Binder design against a nickel insertion protein

The surface that the binder covered was a stretch of exposed β-strands and a neighbouring helix on the nickel insertion protein of Lactiplantibacillus plantarum. The binder was a minibinder of 85 residues.

Target sequence: KLTVLGNVNDKDLLTKLILQETTTIGVRYQTWQRTIMQRHFLTVATPYGNVQVKVATYQDIEKKMPEYADCAQRAQQFHIPFRMVYQAALVAVSKKY

Starting design: QSLAEMKRMALEAALEEEDEIDGGTVEKLEVEITDAAEVVRLIRRIVKSTKKGVFIALDDSFAEEALLEIYATYYELLQERRAAQ

Predicted complex (target, then binder):
């Protein structure tokens, strides 16, 4: 069994692709509702350069997640552990000036 | 590359795709497929025909070599699409 989750607007495209590329003559589908956090990005300055941080919120829940690729690039550039860049980004985003 | 490692890499990339699905409504489509070559072609067409927000999963009914090819193809296509954006 193969499962595809996608945008509502892609349903007809995905259905067509499945029918074209397989021997099936029917595609089962469901429309699901989901709760998602609101998201935005901040760029913060760290001692190792700029890092984007994804901020996700839902009610009183908040997640601040420095972008992996940015942290990895800075860690490699400065020859330091990934965790140090990640923590510096978390500190920087908490100081919001 | 072991199957477990490739599956983990593909799943991590796919979970980012699920996060990029717009809004609170998601379409779930299911099909029974027994031919691994069909799966690979389908995944390629889906990733090349969409801009973002596509999560693809399959059960582990295929042989290990086929699963490795499927997950590696999916991972590489997602990385290529993201690099182009």
């Amino acid at each position: 069994k193969l499962t595809v989750l996608g945008n509502v607007n892609d349903k007809d495209l995905l259905t067509k692709l499945i029918l074209q590329e397989t021997t099936t003559i029917g595609v089962r589908y469901q429309t699901w509702q989901r709760t998602i956090m609101q998201r935005h990005f901040l760029t913060v300055a760290t001692p190792y350069g700029n890092v984007q941080v994804k901020v996700a919120t839902y009610q009183d829940i908040e997640k601040k997640m420095p972008e992996y690729a940015d942290c990895a690039q800075r860690a490699q550039q400065f020859h330091i552990p990934f965790r140090m860049v990640y923590q510096a980004a978390l500190v920087a985003v908490s100081k919001k000036y | 590359q072991s199957l477990a490692e490739m599956k983990r890499m593909a799943l991590e990339a796919a979970l980012e795709e699920e996060d990029e699905i717009d809004g609170g409504t998601v379409e779930k489509l299911e099909v029974e497929i027994t031919d691994a070559a069909e799966v690979v072609r389908l995944i390629r067409r889906i990733v090349k025909s969409t801009k973002k927000g596509v999560f693809i999963a399959l059960d582990d009914s295929f042989a290990e070599e086929a699963l490795l090819e499927i997950y590696a193809t999916y991972y590489e296509l997602l990385q290529e699409r993201r690099a182009a954006q």

The binder's first strand lay between target strands L2–G6 and R28–Q33, hydrogen bonding to both, and its second strand also paired with the target's K1–L5 stretch. Its second helix rested against target L13, L17, I18 and E21. All structures and outcomes here were computed from models of the interface, and none was measured. Each mutant was compared with the parent, the best design up to that point. Replacements always refer to the binder.

1. T25->S and E32->Q left the ranking about where it was. At the start of the first strand, serine kept threonine's hydrogen bond to target Q33 but, lacking the methyl group, stopped touching target V8. In the loop after that strand, neutral glutamine traded a salt bridge with target R28 for a hydrogen bond to the target K1 backbone. The parent was retained.

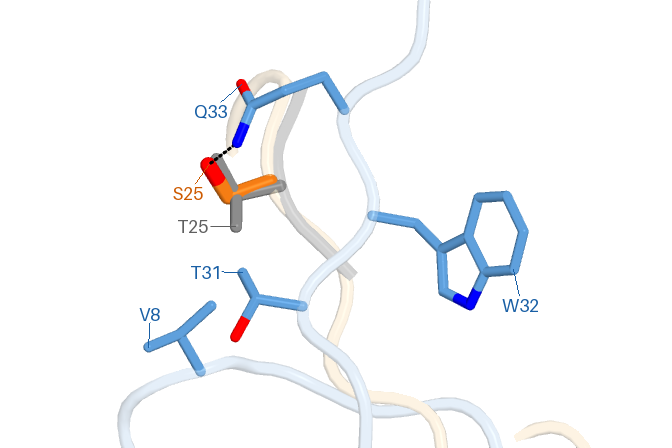
T25->S near target V8 and Q33, with the old side chain gray, the new one orange and target residues blue. Throughout, dashed lines are the polar contacts of just the one model drawn; the description keeps to bonds found in a majority of the models.

2. With V26->A, E32->D, E38->Y and I56->V, the mutant ranked level with the parent and was set aside. Alanine still reached target L5 and R34, and aspartate preserved the salt bridge to target R28. On the second helix, tyrosine met target T23 instead of T22, while the shorter valine on the second strand kept target L2 but lost V4.

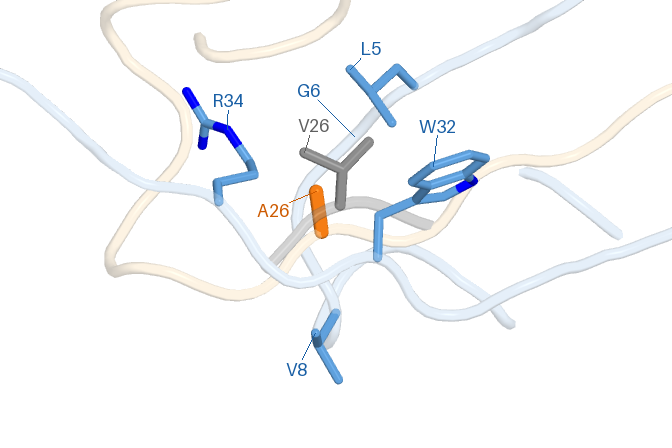
V26->A near target L5, W32 and R34.

3. V26->L and E30->N, both on the first strand, made no appreciable difference. Leucine leaned on target W32 in place of L5. Asparagine gave up the salt bridges to target K1 and R28 but hydrogen bonded to target T3. Both positions kept their backbone pairing, which may explain the tolerance. Neither replacement was kept.

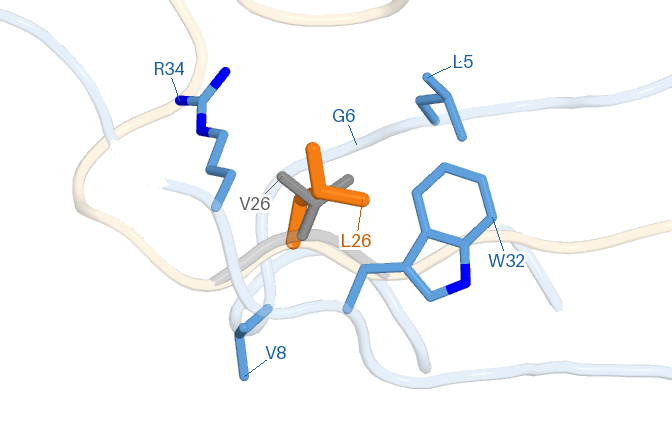
V26->L near target L5, W32 and R34.

4. The mutant carrying D22->Y, E32->W, I33->T and L58->D ranked lower. In the loop before the first strand, position 22 lost its backbone hydrogen bond to target N7. Tryptophan could not form the salt bridge with target R28, and the smaller, polar threonine gave up isoleucine's packing against target L2 and T22. Position 58 made little contact either way. The loss could not be assigned to any one replacement.

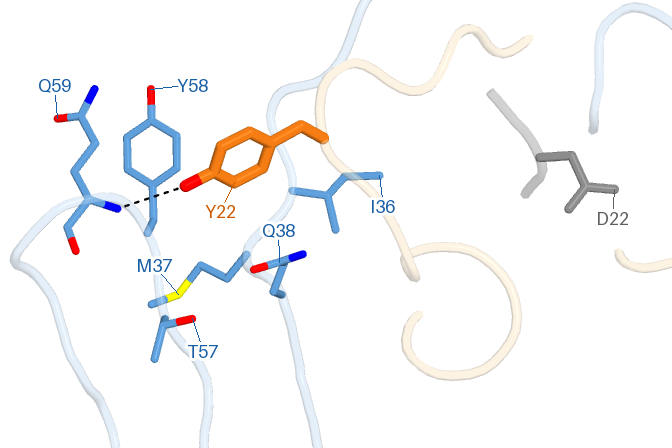
D22->Y, with the old binder laid onto the new pose, shown with target I36, M37 and Q38.

5. A57->L, on the second strand, neither helped nor hurt in silico. This position bonded to target T3 through its backbone, and leucine did the same without adding side-chain packing. Alanine stayed.

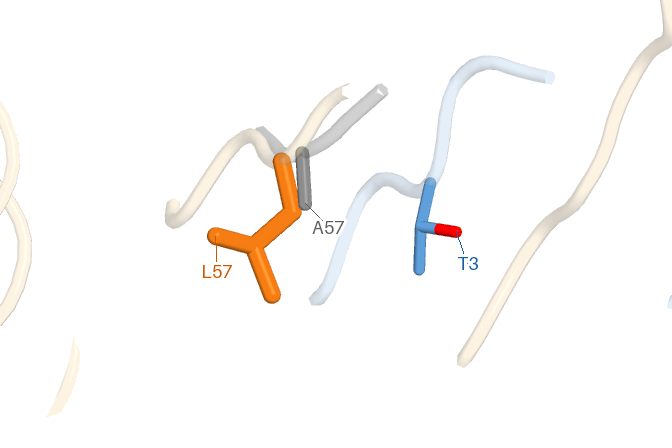
A57->L beside target T3.

6. Combining E30->Q, L42->D, I46->M and A57->V gave a far worse ranking. On the second helix, L42 had nestled against target L2, L17, I18 and E21, whereas aspartate touched only T22. Putting a charge into this largely hydrophobic patch was a plausible cause, though it was not tested alone. Methionine shifted from target L14 toward I18 and E21, glutamine lost the salt bridges at position 30, and position 57 no longer paired with target T3.

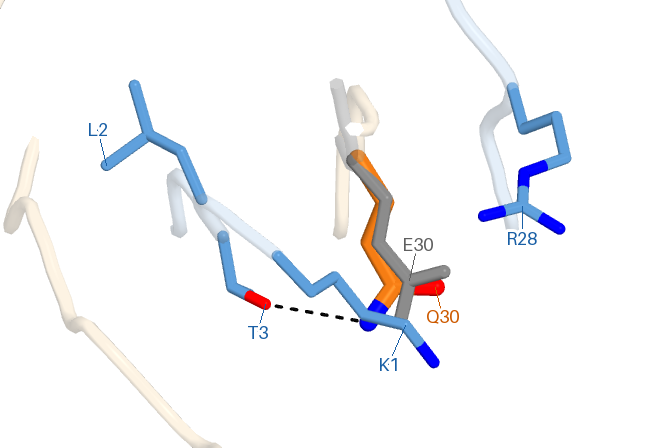
E30->Q near target K1, T3 and R28.

7. V39->F ranked much like the parent. Both side chains touched target L2 from the second helix, so the aromatic ring was accommodated but found no new partner. It was not adopted.

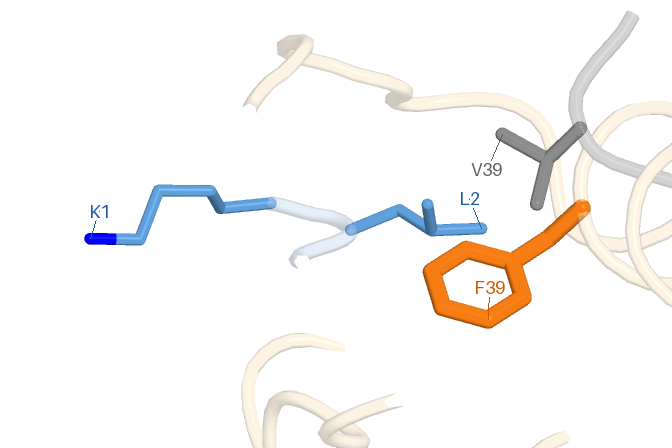
V39->F near target K1 and L2.

8. G24->D outperformed the parent in silico and replaced it. This loop position kept its backbone hydrogen bond to target R34, and the aspartate gained no contact of its own. Farther away, binder E16 on the first helix now touched target E67 and hydrogen bonded to the target A69 backbone, although binder E20 came near the like-charged E67 and binder S49 left target L13. Replacing flexible glycine may have steadied the loop and repositioned the helix.

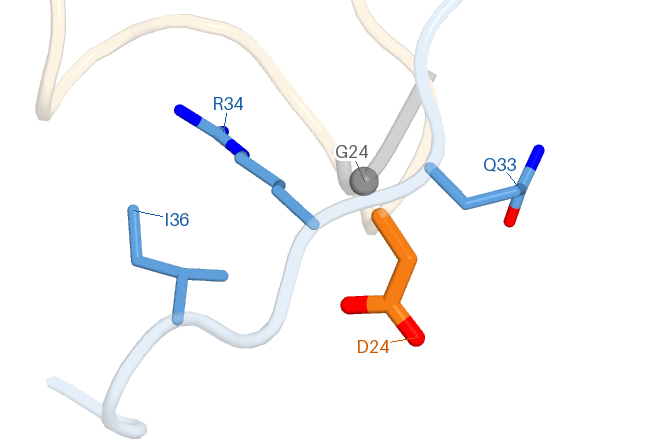
G24->D near target Q33, R34 and I36.

9. E20->S, K28->P, L29->M and D59->G together ranked far lower. Serine removed the like-charge approach to target E67, but the strand contacts thinned: proline lost target T3, methionine lost target T15, and glycine kept only its backbone bond to target K1. Proline has no amide hydrogen and suits a paired strand poorly, making it a suspect, although its backbone still bonded to target Q30.

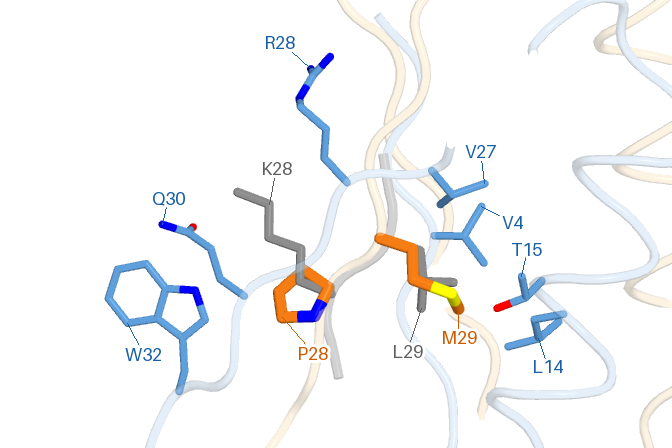
L29->M and K28->P near target V4, L14, V27, Q30 and W32.

10. The set E12->M, I21->L, L58->A and R82->E was expected to hurt. On the third helix, R82 had formed salt bridges with target E67 and D70; glutamate lost them and put a negative charge near D70, a likely cost. In the loop, leucine kept the backbone hydrogen bonds but lost isoleucine's packing on target R34. Methionine on the first helix touched target Y68 as glutamate had, and position 58 remained marginal.

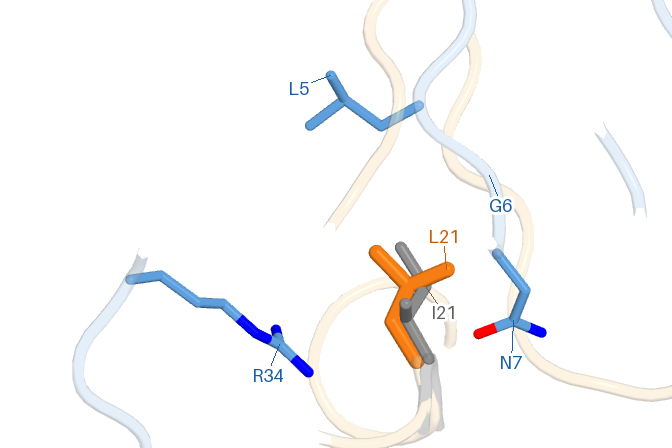
I21->L near target L5, G6, N7 and R34.

11. With E20->I, E27->D, E30->I and F55->H, the design underperformed the parent by a wide margin in silico. The shorter aspartate still hydrogen bonded to target T31 but no longer packed against it, and isoleucine at position 30 lost the salt bridges to target K1 and R28. Histidine kept the second strand's contacts with target L5. Position 20 moved clear of target E67, but binder E16 also lost E67 and binder E12 lost target Y68, suggesting that the first helix had shifted.

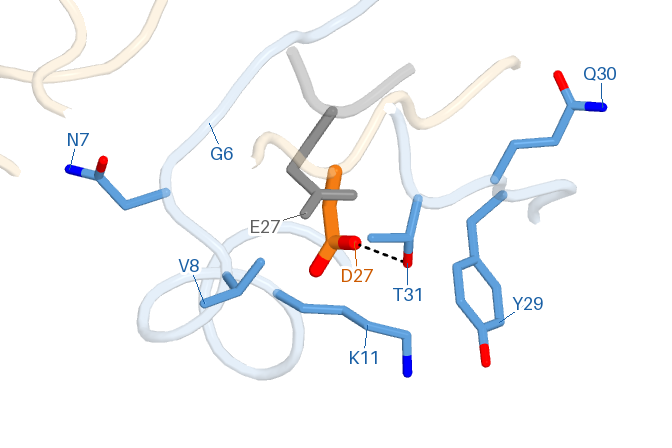
E27->D near target V8, K11 and T31.

12. E12->H and F55->Y ranked higher, and this mutant became the parent. Histidine touched target Y68, and tyrosine paired with and packed against target L5, just as their predecessors had. Elsewhere, binder S49 regained target L13 and binder E20 no longer sat close to target E67. Less negative charge near that acidic region might have helped, but the contacts did not reveal which replacement mattered.

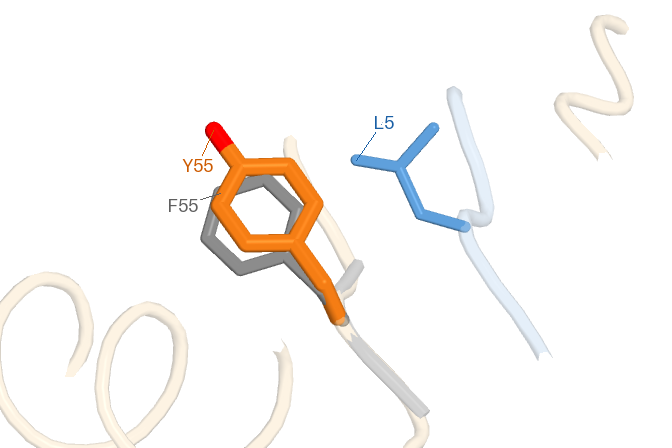
F55->Y beside target L5.

13. D22->E with V26->A ranked worse. Glutamate kept the backbone bond to target N7, but alanine lost its packing on target R34, and neighbouring binder T25 let go of target V8 and Q33. V26->A had been tolerated in mutant 2, so the longer side chain at position 22, or the different background, may have been responsible.

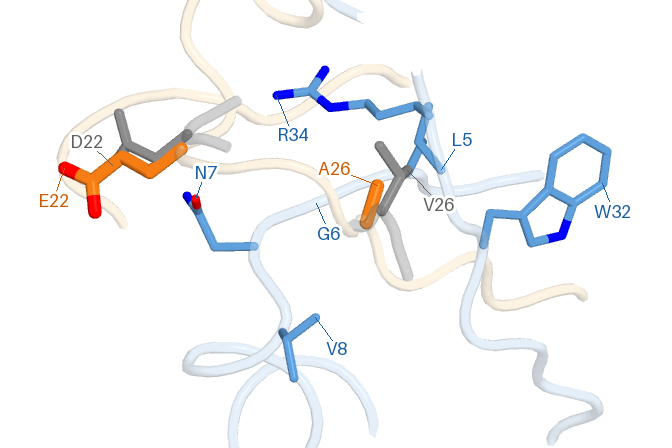
V26->A and D22->E near target L5, N7, V8 and R34.

14. E27->I and Q79->M produced no clear change in rank. Isoleucine, a good strand former, exchanged the hydrogen bond to target T31 for wider packing that added target G6, N7 and Y29. On the third helix, methionine still touched target A69 but lost glutamine's hydrogen bond to its backbone. A gain and a loss may have cancelled, and the parent stayed.

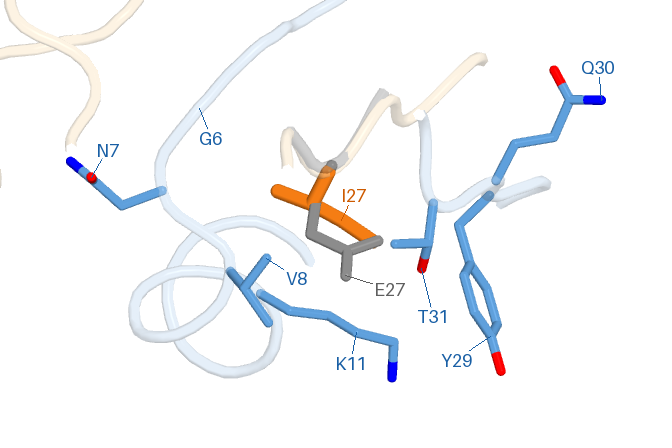
E27->I near target G6, N7, V8, K11 and Y29.

15. V31->A underperformed in silico. At the end of the first strand, valine had packed against target L2, I18 and T24, while alanine retained only the backbone pairing with L2. The lost hydrophobic contact probably accounted for the drop in this parent.

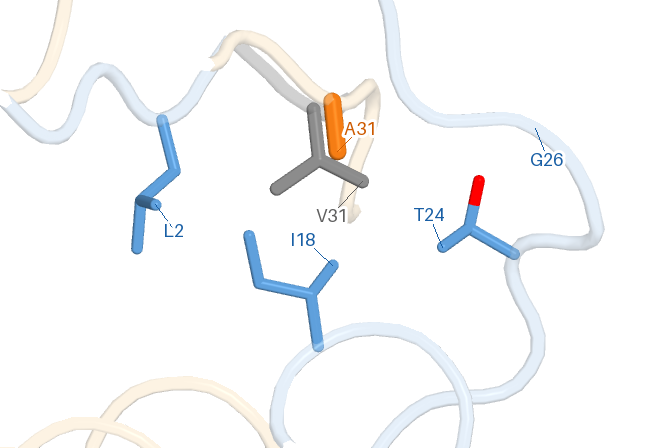
V31->A near target L2, I18 and T24.

16. A13->V, E27->I, L29->V and V31->A together ranked better and were carried forward. On the first helix, valine reached target Y68, where alanine had made no steady contact. Isoleucine repeated the wider packing of mutant 14. Valine at position 29 gained target V4 and kept L14 and V27, but lost T15 and I18. Alanine at position 31 again made only its backbone bond. Since V31->A had hurt alone, the other replacements apparently outweighed it or altered its surroundings, though none was isolated.

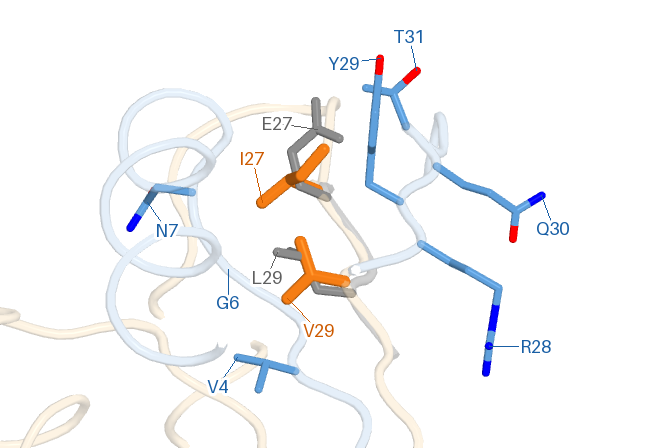
E27->I and L29->V near target V4, G6, N7 and Y29.

Mutant 16 was the best design overall and ranked far higher than the start, with a confidently predicted interface. It carried E12->H, A13->V, G24->D, E27->I, L29->V, V31->A and F55->Y.

Final design: QSLAEMKRMALHVALEEEDEIDGDTVIKVEAEITDAAEVVRLIRRIVKSTKKGVYIALDDSFAEEALLEIYATYYELLQERRAAQ

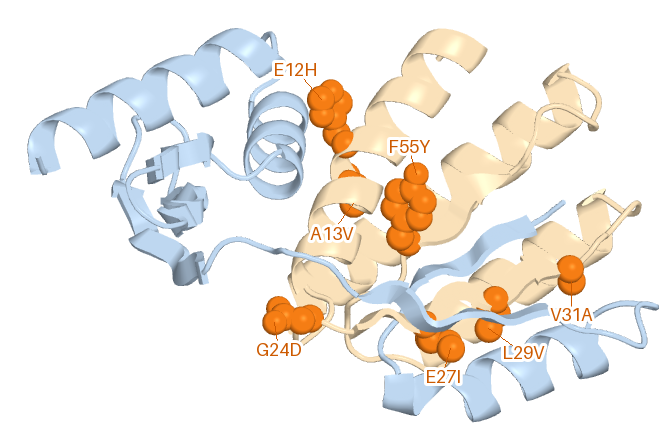
The final complex, with the target pale blue, the binder pale orange and side chains that differ from the start as orange spheres.

The predictions favored a binder built on backbone pairing, with positions 24–31 running between the target strands and positions 55–59 alongside target K1–L5. The best design had β-branched hydrophobic side chains at 26, 27 and 29, leucine at 42 against target L2, L17 and I18, and histidine and valine at 12 and 13 against target Y68. Its charges complemented the target's: acids at 30 and 32 faced target R28, while arginines at 41 and 45 faced target E21 and one at 82 faced target E67. Aspartate was favored over glycine at 24, tyrosine at 55 arrived in an improved mutant, and positions 39 and 57 tolerated extra bulk without benefit.

The predictions argued against shrinking position 31 on its own. More tentatively, because these came in groups, they argued against replacing D22, putting proline in the first strand, placing a charge at 42 or reversing the charge at 82.